A proline perched after a run of alanines marks the loop at the centre of this site on acylphosphatase, with helices and strands on either side. The binder is an antibody Fv. Every structure and binding effect here is computed, and none is measured.

Target: MNEQQQTRLTATVTGTVQGVGFRYYTRKRALALGLSGIASNRADGSVLIVAEGADRAVHELASWLGSAAAPGRVNDVDGSYGAPTGEFTDFSTE

Starting design: VH: QVQLQQSAAELARPGASVKMSCKASGYKFNFRNMHWVKQRPGQGLEWIGYIFPWFGYAEYNQNFKDKTTLTADKSSSTAYMQLNSLTSEDSAVYYCARESTSEPEYYWGQGTLVTVSA VL: DIVLTQSPASLAVSLGQRATISCRASESVSEGDRHFLNWFQQTPGQPPKLLIYGASNRASGVPARFSGSGSGTDFSLNIHPMEEDDTAMYFCQQTFSPPRTFGGGTKLEIK

Folding the sequences together gives this model.
Amino acid sequence: MNEQQQTRLTATVTGTVQGVGFRYYTRKRALALGLSGIASNRADGSVLIVAEGADRAVHELASWLGSAAAPGRVNDVDGSYGAPTGEFTDFSTE
Amino acid sequence: QVQLQQSAAELARPGASVKMSCKASGYKFNFRNMHWVKQRPGQGLEWIGYIFPWFGYAEYNQNFKDKTTLTADKSSSTAYMQLNSLTSEDSAVYYCARESTSEPEYYWGQGTLVTVSA
Amino acid sequence: DIVLTQSPASLAVSLGQRATISCRASESVSEGDRHFLNWFQQTPGQPPKLLIYGASNRASGVPARFSGSGSGTDFSLNIHPMEEDDTAMYFCQQTFSPPRTFGGGTKLEIK
Repeated sequence: MNEQQQTRLTATVTGTVQGVGFRYYTRKRALALGLSGIASNRADGSVLIVAEGADRAVHELASWLGSAAAPGRVNDVDGSYGAPTGEFTDFSTE
Repeated sequence: QVQLQQSAAELARPGASVKMSCKASGYKFNFRNMHWVKQRPGQGLEWIGYIFPWFGYAEYNQNFKDKTTLTADKSSSTAYMQLNSLTSEDSAVYYCARESTSEPEYYWGQGTLVTVSA
Repeated sequence: DIVLTQSPASLAVSLGQRATISCRASESVSEGDRHFLNWFQQTPGQPPKLLIYGASNRASGVPARFSGSGSGTDFSLNIHPMEEDDTAMYFCQQTFSPPRTFGGGTKLEIK
């Protein structure tokens, strides 16, 4: 078995997603999936998610962000995948 | 706003397959789960599964795993469900529904009626 | 699978009175103060419509006469006062554990 494929998700989540525990539960989910990265509140009321790790785990997080399991009210998720940078050692919030 | 337009009713014979569509508009199709639900006439609702269109990841109710195939075409914002090896038990209305966390939480298509008869 | 048992299966309520529909889960669908239990309304020939999410939160545009309550395994939908437009089927749904499941439905009509 070759090394597991790694990927990077960058997603912007819009809606009523600040002040509702969205970053906290995103971090909780990401850590459970073995992902590293960050969930950041933006001035326009959106949340930016950057996550790196195993391909399947990243896709599971992406599916979760707009699902009924995520807190708050998600109007839209706009994201892309790319090559990991390796910059994260944990999953943080800011 | 958000609209889910489902394909026309299907009339099929036992043993055949049908493939129905759910075309989405008014939101970013790729990053939202699309759920499928079965309702036989005068009966309750059964969750079939969902597809996450960005990478074609699907999860299924085990009862439908061998009966159904969920796919999506990102370029046309269309989700598909194929039913295989049809029997009279498959005669139902099938809904697609967009998953959400709040209001309106579930945008539903108008349903596709499948009728299986000899 | 988590089985949802609705009661009653059929209910007739006079205009202006209270209708109460129960949904009991075979195992808890709550984690802390989060409840993964939704209620849907369905009129004949129409797709289901979300009424209540998270046990007690009204979906946008749903009148205040609809309310939900409960936790763990026991949940209720209340309609008060009953109006003619409320004649429909009502389903509970859990999203706590795959597969997602629905209750068997309650037919509500004017007495």

Numbering runs sequentially along each chain, without an antibody scheme. Binder residues are labelled heavy or light. Each trial mutates the reference, the best design so far, and is compared with it.

Trial 1. Heavy K28 forms a salt bridge with target D76, and heavy E99 hydrogen-bonds to the target A68 backbone. Heavy S100 and light F36 graze the target loop. What follows from heavy K28Y, E99S and S100L with light F36A?

Result: Predicted binding is weaker, with no reliable pose. Removing the charge pair and shortening heavy E99 may both matter, but neither is tested alone.

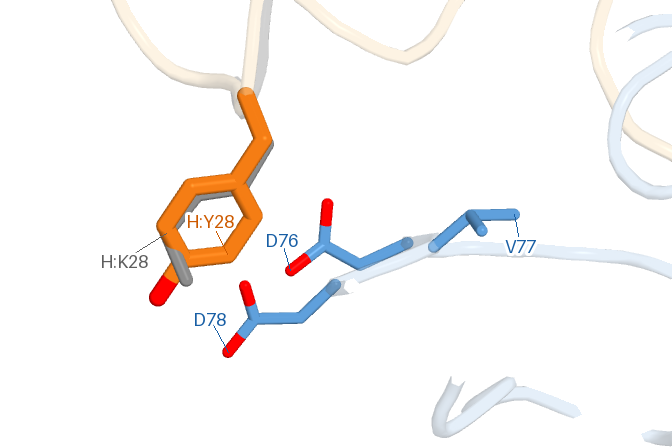
Heavy K28Y overlaid on the earlier pose near target D76, V77 and D78, with the old side chain gray, the new orange and the target blue. Only one of the repeated predictions is pictured each time, with dashes for its possible hydrogen bonds; only those that persist from model to model count as bonds in the text.

Trial 2. Heavy R32 hydrogen-bonds to the backbone of target V74 and N75, while heavy F52 rests on target A62 and S63. How do heavy R32Q, F52M and S100E fare with light F36L?

Result: The predicted effect is negative. The model cannot place the binder with confidence, so contacts do not identify a cause.

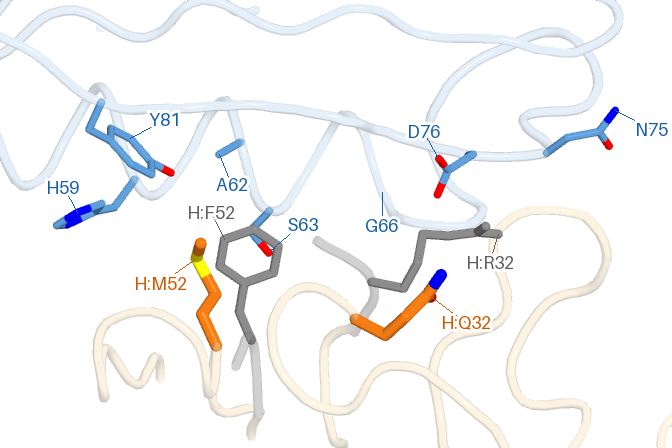
Heavy F52M and R32Q with target residues including A62, S63 and N75.

Trial 3. Heavy Y57, in CDR-H2, only brushes target R56. What does heavy Y57W do?

Result: The mutation is predicted to be damaging and leaves the pose uncertain. The bulkier indole may fit poorly beside this helix.

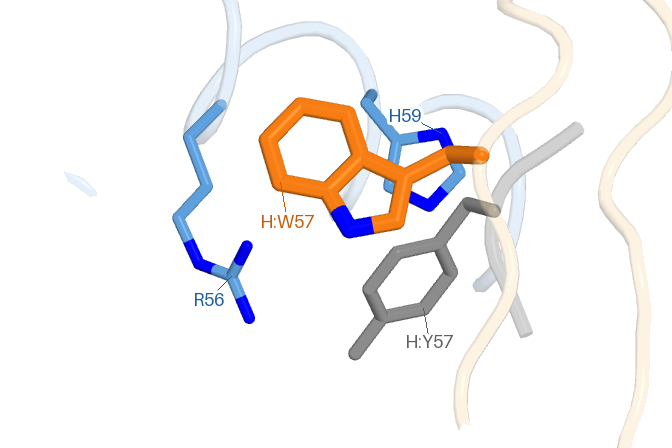
Heavy Y57W beside target R56 and H59.

Trial 4. Heavy N33, in CDR-H1, hydrogen-bonds to target S63. What happens when heavy N33Y accompanies heavy Y57L?

Result: The modelled interface deteriorates, and no dependable pose emerges. A ring at heavy 33 could crowd the helix, though the other mutation may contribute.

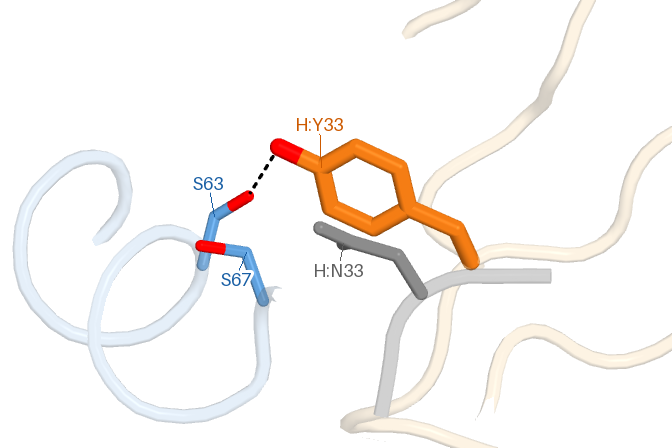
Heavy N33Y near target S63 and S67.

Trial 5. Heavy T101, in CDR-H3, lies against target G66, S67 and V74 and hydrogen-bonds to the V74 backbone. How does heavy T101S compare?

Result: Predicted binding is stronger, and this becomes the reference. Serine keeps that bond and adds one to the target G72 backbone, perhaps because the hydroxyl settles more easily without a neighbouring methyl. Heavy F31 gains contact with target Y81, although the heavy K28 salt bridge and heavy N33 hydrogen bond lapse.

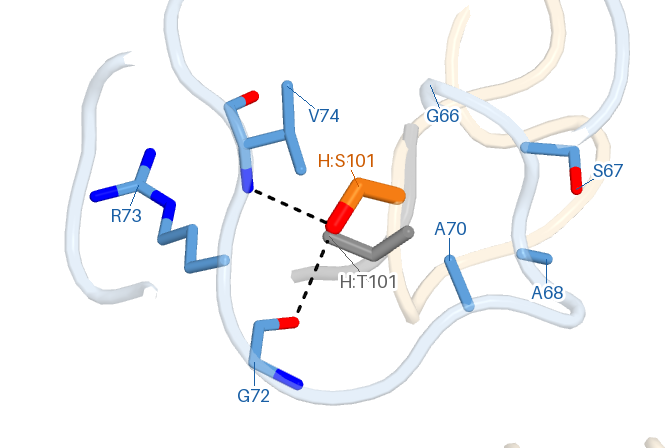
Heavy T101S among target residues including G66, S67, G72 and V74.

Trial 6. Heavy N33 now sits at the fringe of target S63 and S67. What comes of heavy N33W?

Result: The predicted effect is strongly negative, with no trustworthy pose. Together with the tyrosine variant, this suggests too little room for an aromatic ring.

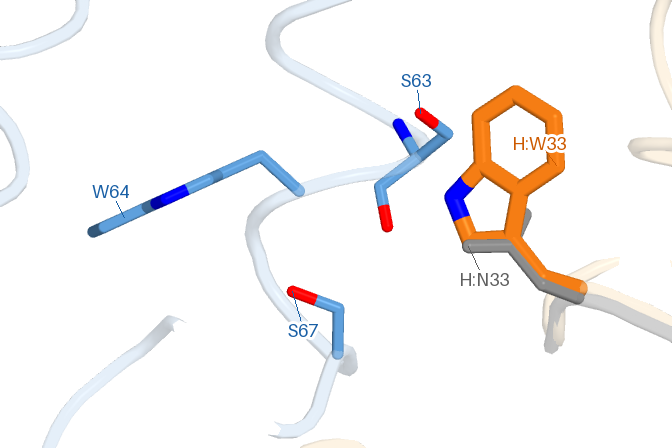
Heavy N33W overlaid on the earlier pose near target S63, W64 and S67.

Trial 7. Heavy E99 and S101 hydrogen-bond to the target backbone, at A68 and at G72 and V74 respectively. Light P98 has no lasting contact. What do heavy E99D, heavy S101M and light P98L produce?

Result: Predicted binding is much weaker and the pose is unresolved. Methionine lacks the hydroxyl that serine and threonine share, making it a plausible but unproven cause.

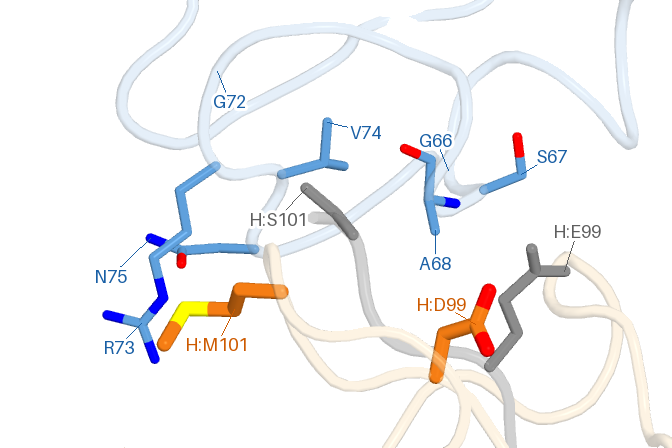
Heavy S101M and E99D overlaid on the earlier pose near target A68, G72 and V74.

Trial 8. Heavy R32 bonds to the backbone of target V74 and N75, and heavy S102 skims the target loop. How do heavy R32L and S102Y perform?

Result: The pair is predicted to be tolerated, leaving the reference unchanged. Leucine gives up the bonds and just reaches target G66, while tyrosine lies against target R73 and the heavy K28 salt bridge returns. Gains and losses may cancel.

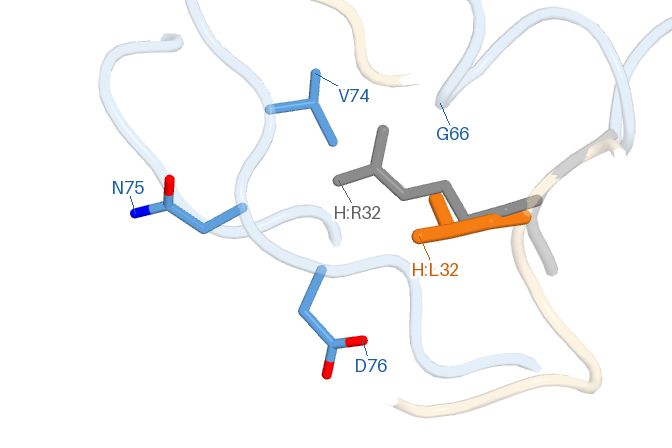
Heavy R32L with target G66, V74, N75 and D76.

Trial 9. Heavy S100 grazes target G66, S67 and A68, while light T95, in CDR-L3, makes no consistent contact. What is the effect of heavy S100T with light T95Y?

Result: The modelled interface improves, and both mutations are kept. Threonine stays peripheral, but tyrosine reaches target A68 and the heavy K28 salt bridge re-forms. Covering the alanine's methyl with a ring is a likely benefit, though it is not isolated.

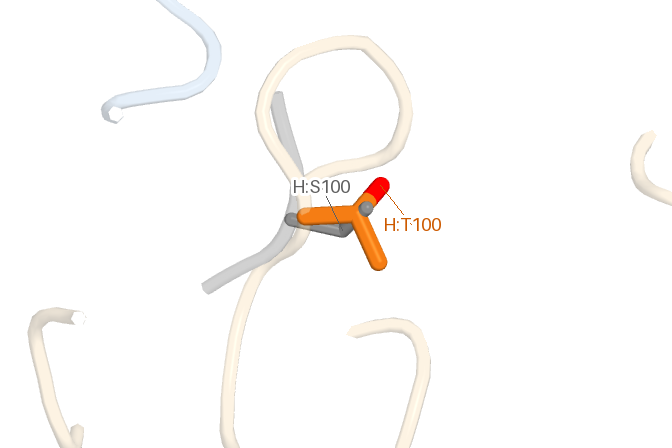
Heavy S100T, with no target residue close enough to draw.

Trial 10. Light R34, in CDR-L1, hydrogen-bonds to the backbone of target A69. What does light R34W bring?

Result: It is predicted to be severely damaging. Tryptophan contacts target Y25 and P71 and hydrogen-bonds to the former, but the A69 bond disappears, as does light Y95's contact with target A68. A slender, flexible donor apparently suits this loop better than a rigid ring.

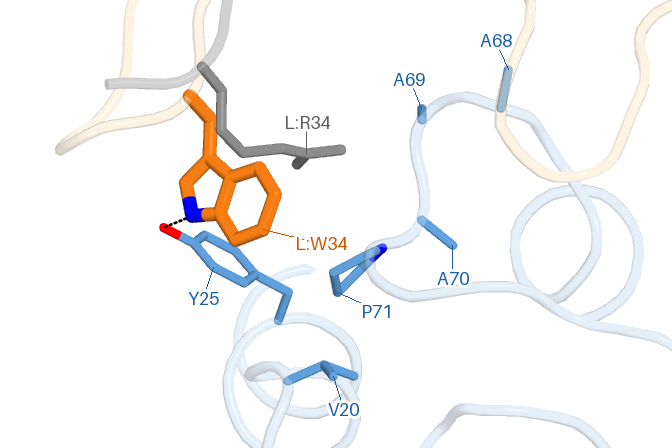
Light R34W with target residues including Y25, A69 and P71.

Trial 11. Heavy F52, in CDR-H2, covers target A62 and S63. How does heavy F52L fare?

Result: The predicted effect is neutral, so the reference stands. Leucine covers the same residues, suggesting that the ring is dispensable. Heavy Y50 gains packing on target S63, while heavy W54 leaves target Y81.

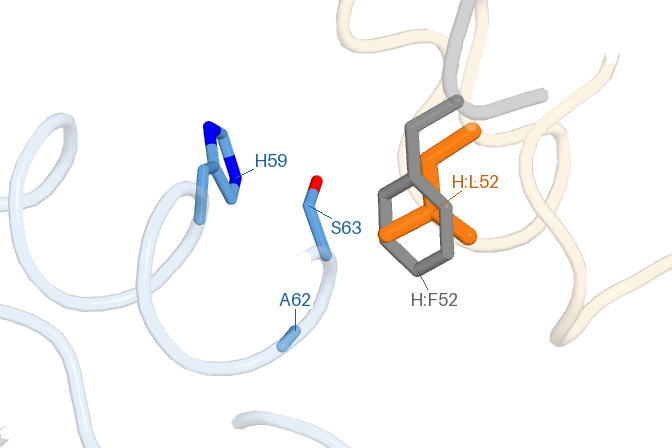
Heavy F52L beside target H59, A62 and S63.

Trial 12. Heavy N33 lightly touches target S63 and S67, heavy F52 covers target A62 and S63, and heavy P104 meets target A68. Light G32 has no regular partner. What follows from heavy N33L, F52N and P104K with light G32D?

Result: The set is predicted to be advantageous and is carried forward. Leucine nestles against both target serines, and asparagine hydrogen-bonds to target S63 as heavy Y50 loses its bond there. Aspartate bonds to target Y25 and forms a salt bridge with target K28, while the new lysine has no stable contact. Better packing and polar pairing probably help, but the credit cannot be divided.

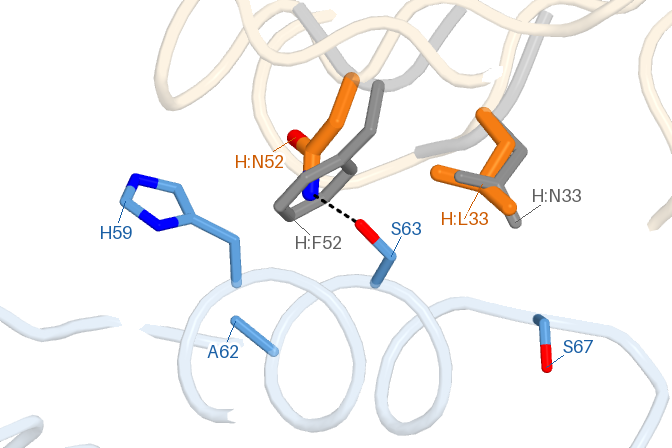
Heavy F52N and N33L with target H59, A62, S63 and S67.

Trial 13. Heavy A58 has no persistent contact, heavy E99 bonds to the target A68 backbone, and heavy S102 touches target R73. What do heavy A58T, E99D and S102E do?

Result: The predicted effect is positive, giving a new reference. Aspartate preserves the backbone bond, glutamate lies along target R73 and threonine brushes target R56. Heavy W54 and Y57 gain packing, although heavy E59 nears the like-charged target E60. An acid may complement target R73, even without a salt bridge. Heavy E99D is evidently acceptable here, despite its presence in trial 7.

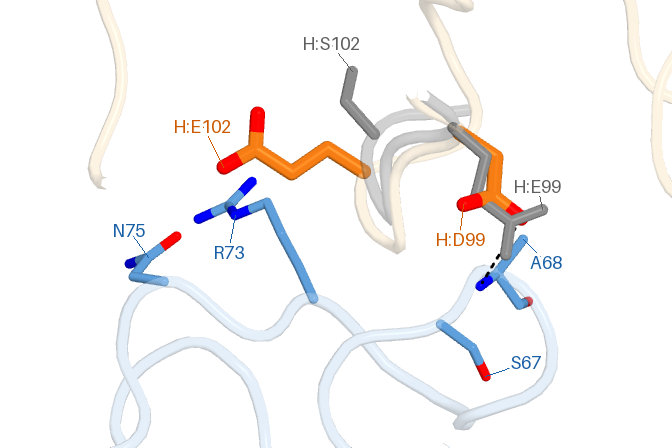
Heavy E99D and S102E with target S67, A68, R73 and N75.

Trial 14. Heavy Y50 and N52 engage target S63, heavy D99 holds target A68, and heavy E102 flanks target R73. What comes of heavy Y50L, N52K, D99K and E102F?

Result: The modelled interface deteriorates sharply, leaving no credible pose. Lysine cannot accept a backbone hydrogen bond as aspartate can, which is one possible explanation among several.

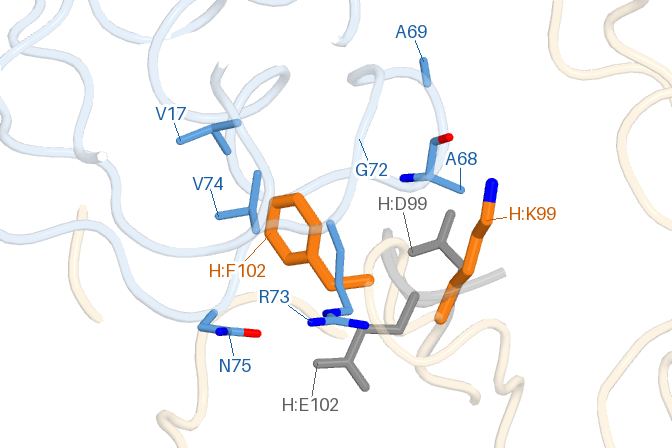
Heavy E102F and D99K overlaid on the earlier pose near target A68, R73 and V74.

Trial 15. Heavy R32 bonds to the target V74 backbone, while heavy L33 packs against target S63 and heavy N52 hydrogen-bonds to it. How do heavy R32K, L33N and N52A compare?

Result: Predicted binding is far weaker. Lysine and alanine make only glancing contacts, and new bonds to target S63 from heavy N33 and Y50 do not compensate. Since heavy R32 proved replaceable in trial 8, disrupting the leucine and asparagine pairing seems the likelier cause.

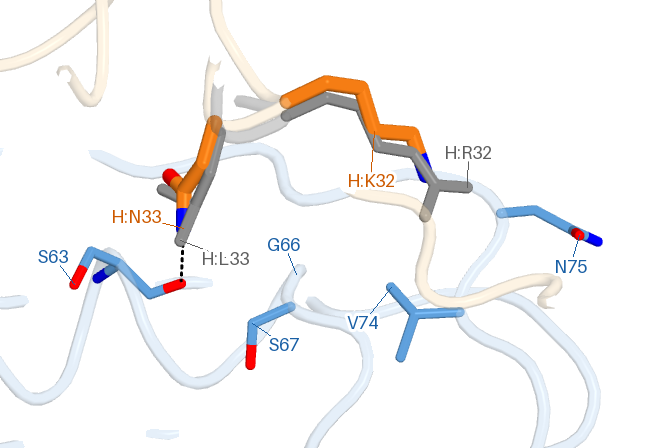
Heavy R32K and L33N with target residues including S63, G66 and V74.

Trial 16. Heavy R32 bonds to the target V74 backbone, and heavy W54 spans target L9, A62, V77 and G79. Heavy E105 and Y106 lack steady contacts. What happens with heavy R32L, W54K, E105S and Y106L?

Result: The modelled interface improves, and all are retained. Lysine rests on target D78, where opposite charges may help. Heavy L32 grazes target G66, heavy S105 skims target A68, and heavy L106 stays clear. Heavy L33 gains a backbone-to-backbone bond with target G66, and heavy F55 gains packing on target A62 and G79, suggesting that neighbouring residues seat better.

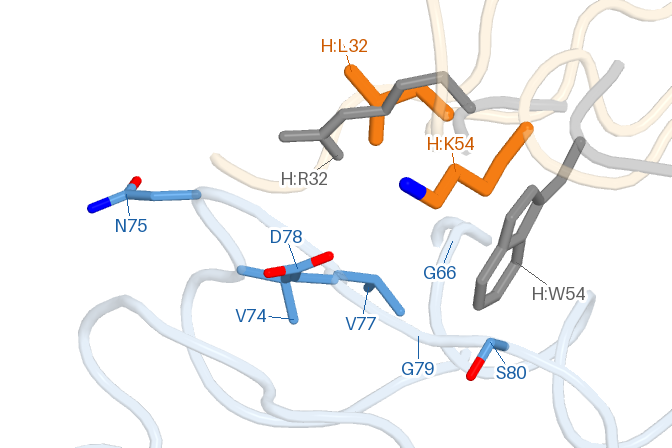
Heavy W54K and R32L with target residues including G66, V74 and D78.

The best design is the one from trial 16, with a confidently modelled interface and predicted binding far stronger than at the start.

Final design: VH: QVQLQQSAAELARPGASVKMSCKASGYKFNFLLMHWVKQRPGQGLEWIGYINPKFGYTEYNQNFKDKTTLTADKSSSTAYMQLNSLTSEDSAVYYCARDTSEEKSLYWGQGTLVTVSA VL: DIVLTQSPASLAVSLGQRATISCRASESVSEDDRHFLNWFQQTPGQPPKLLIYGASNRASGVPARFSGSGSGTDFSLNIHPMEEDDTAMYFCQQYFSPPRTFGGGTKLEIK

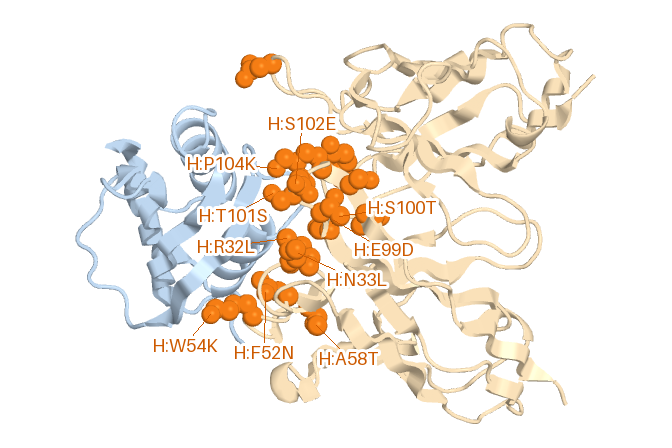
The final complex, with the target pale blue, the binder pale orange and the mutated side chains as orange spheres.

The predictions favor a binder that hydrogen-bonds to the backbone in and beside the target's proline loop. That calls for an acid at heavy 99 for target A68, a small hydroxyl at heavy 101 for target V74, and arginine at light 34 for target A69. In the final model, heavy K104 also bonds to the backbone of target A70 and G72, while light Y95 and F36 cover the loop's alanines.

Around target S63, the favored pairing is leucine at heavy 33 with asparagine at heavy 52. Heavy F31 and F55 lay aromatic rings on the strands. Complementary charges line the edges: heavy K28 with target D76, heavy K54 near target D78, heavy E102 near target R73, and light E31 with target K28, next to light D32's bond to target Y25.

The predictions most clearly disfavor tryptophan at heavy 33, heavy 57 and light 34. Losing the acid at heavy 99 or the hydroxyl at heavy 101 also looks risky, although that evidence, like the support for most retained mutations, comes from combined changes.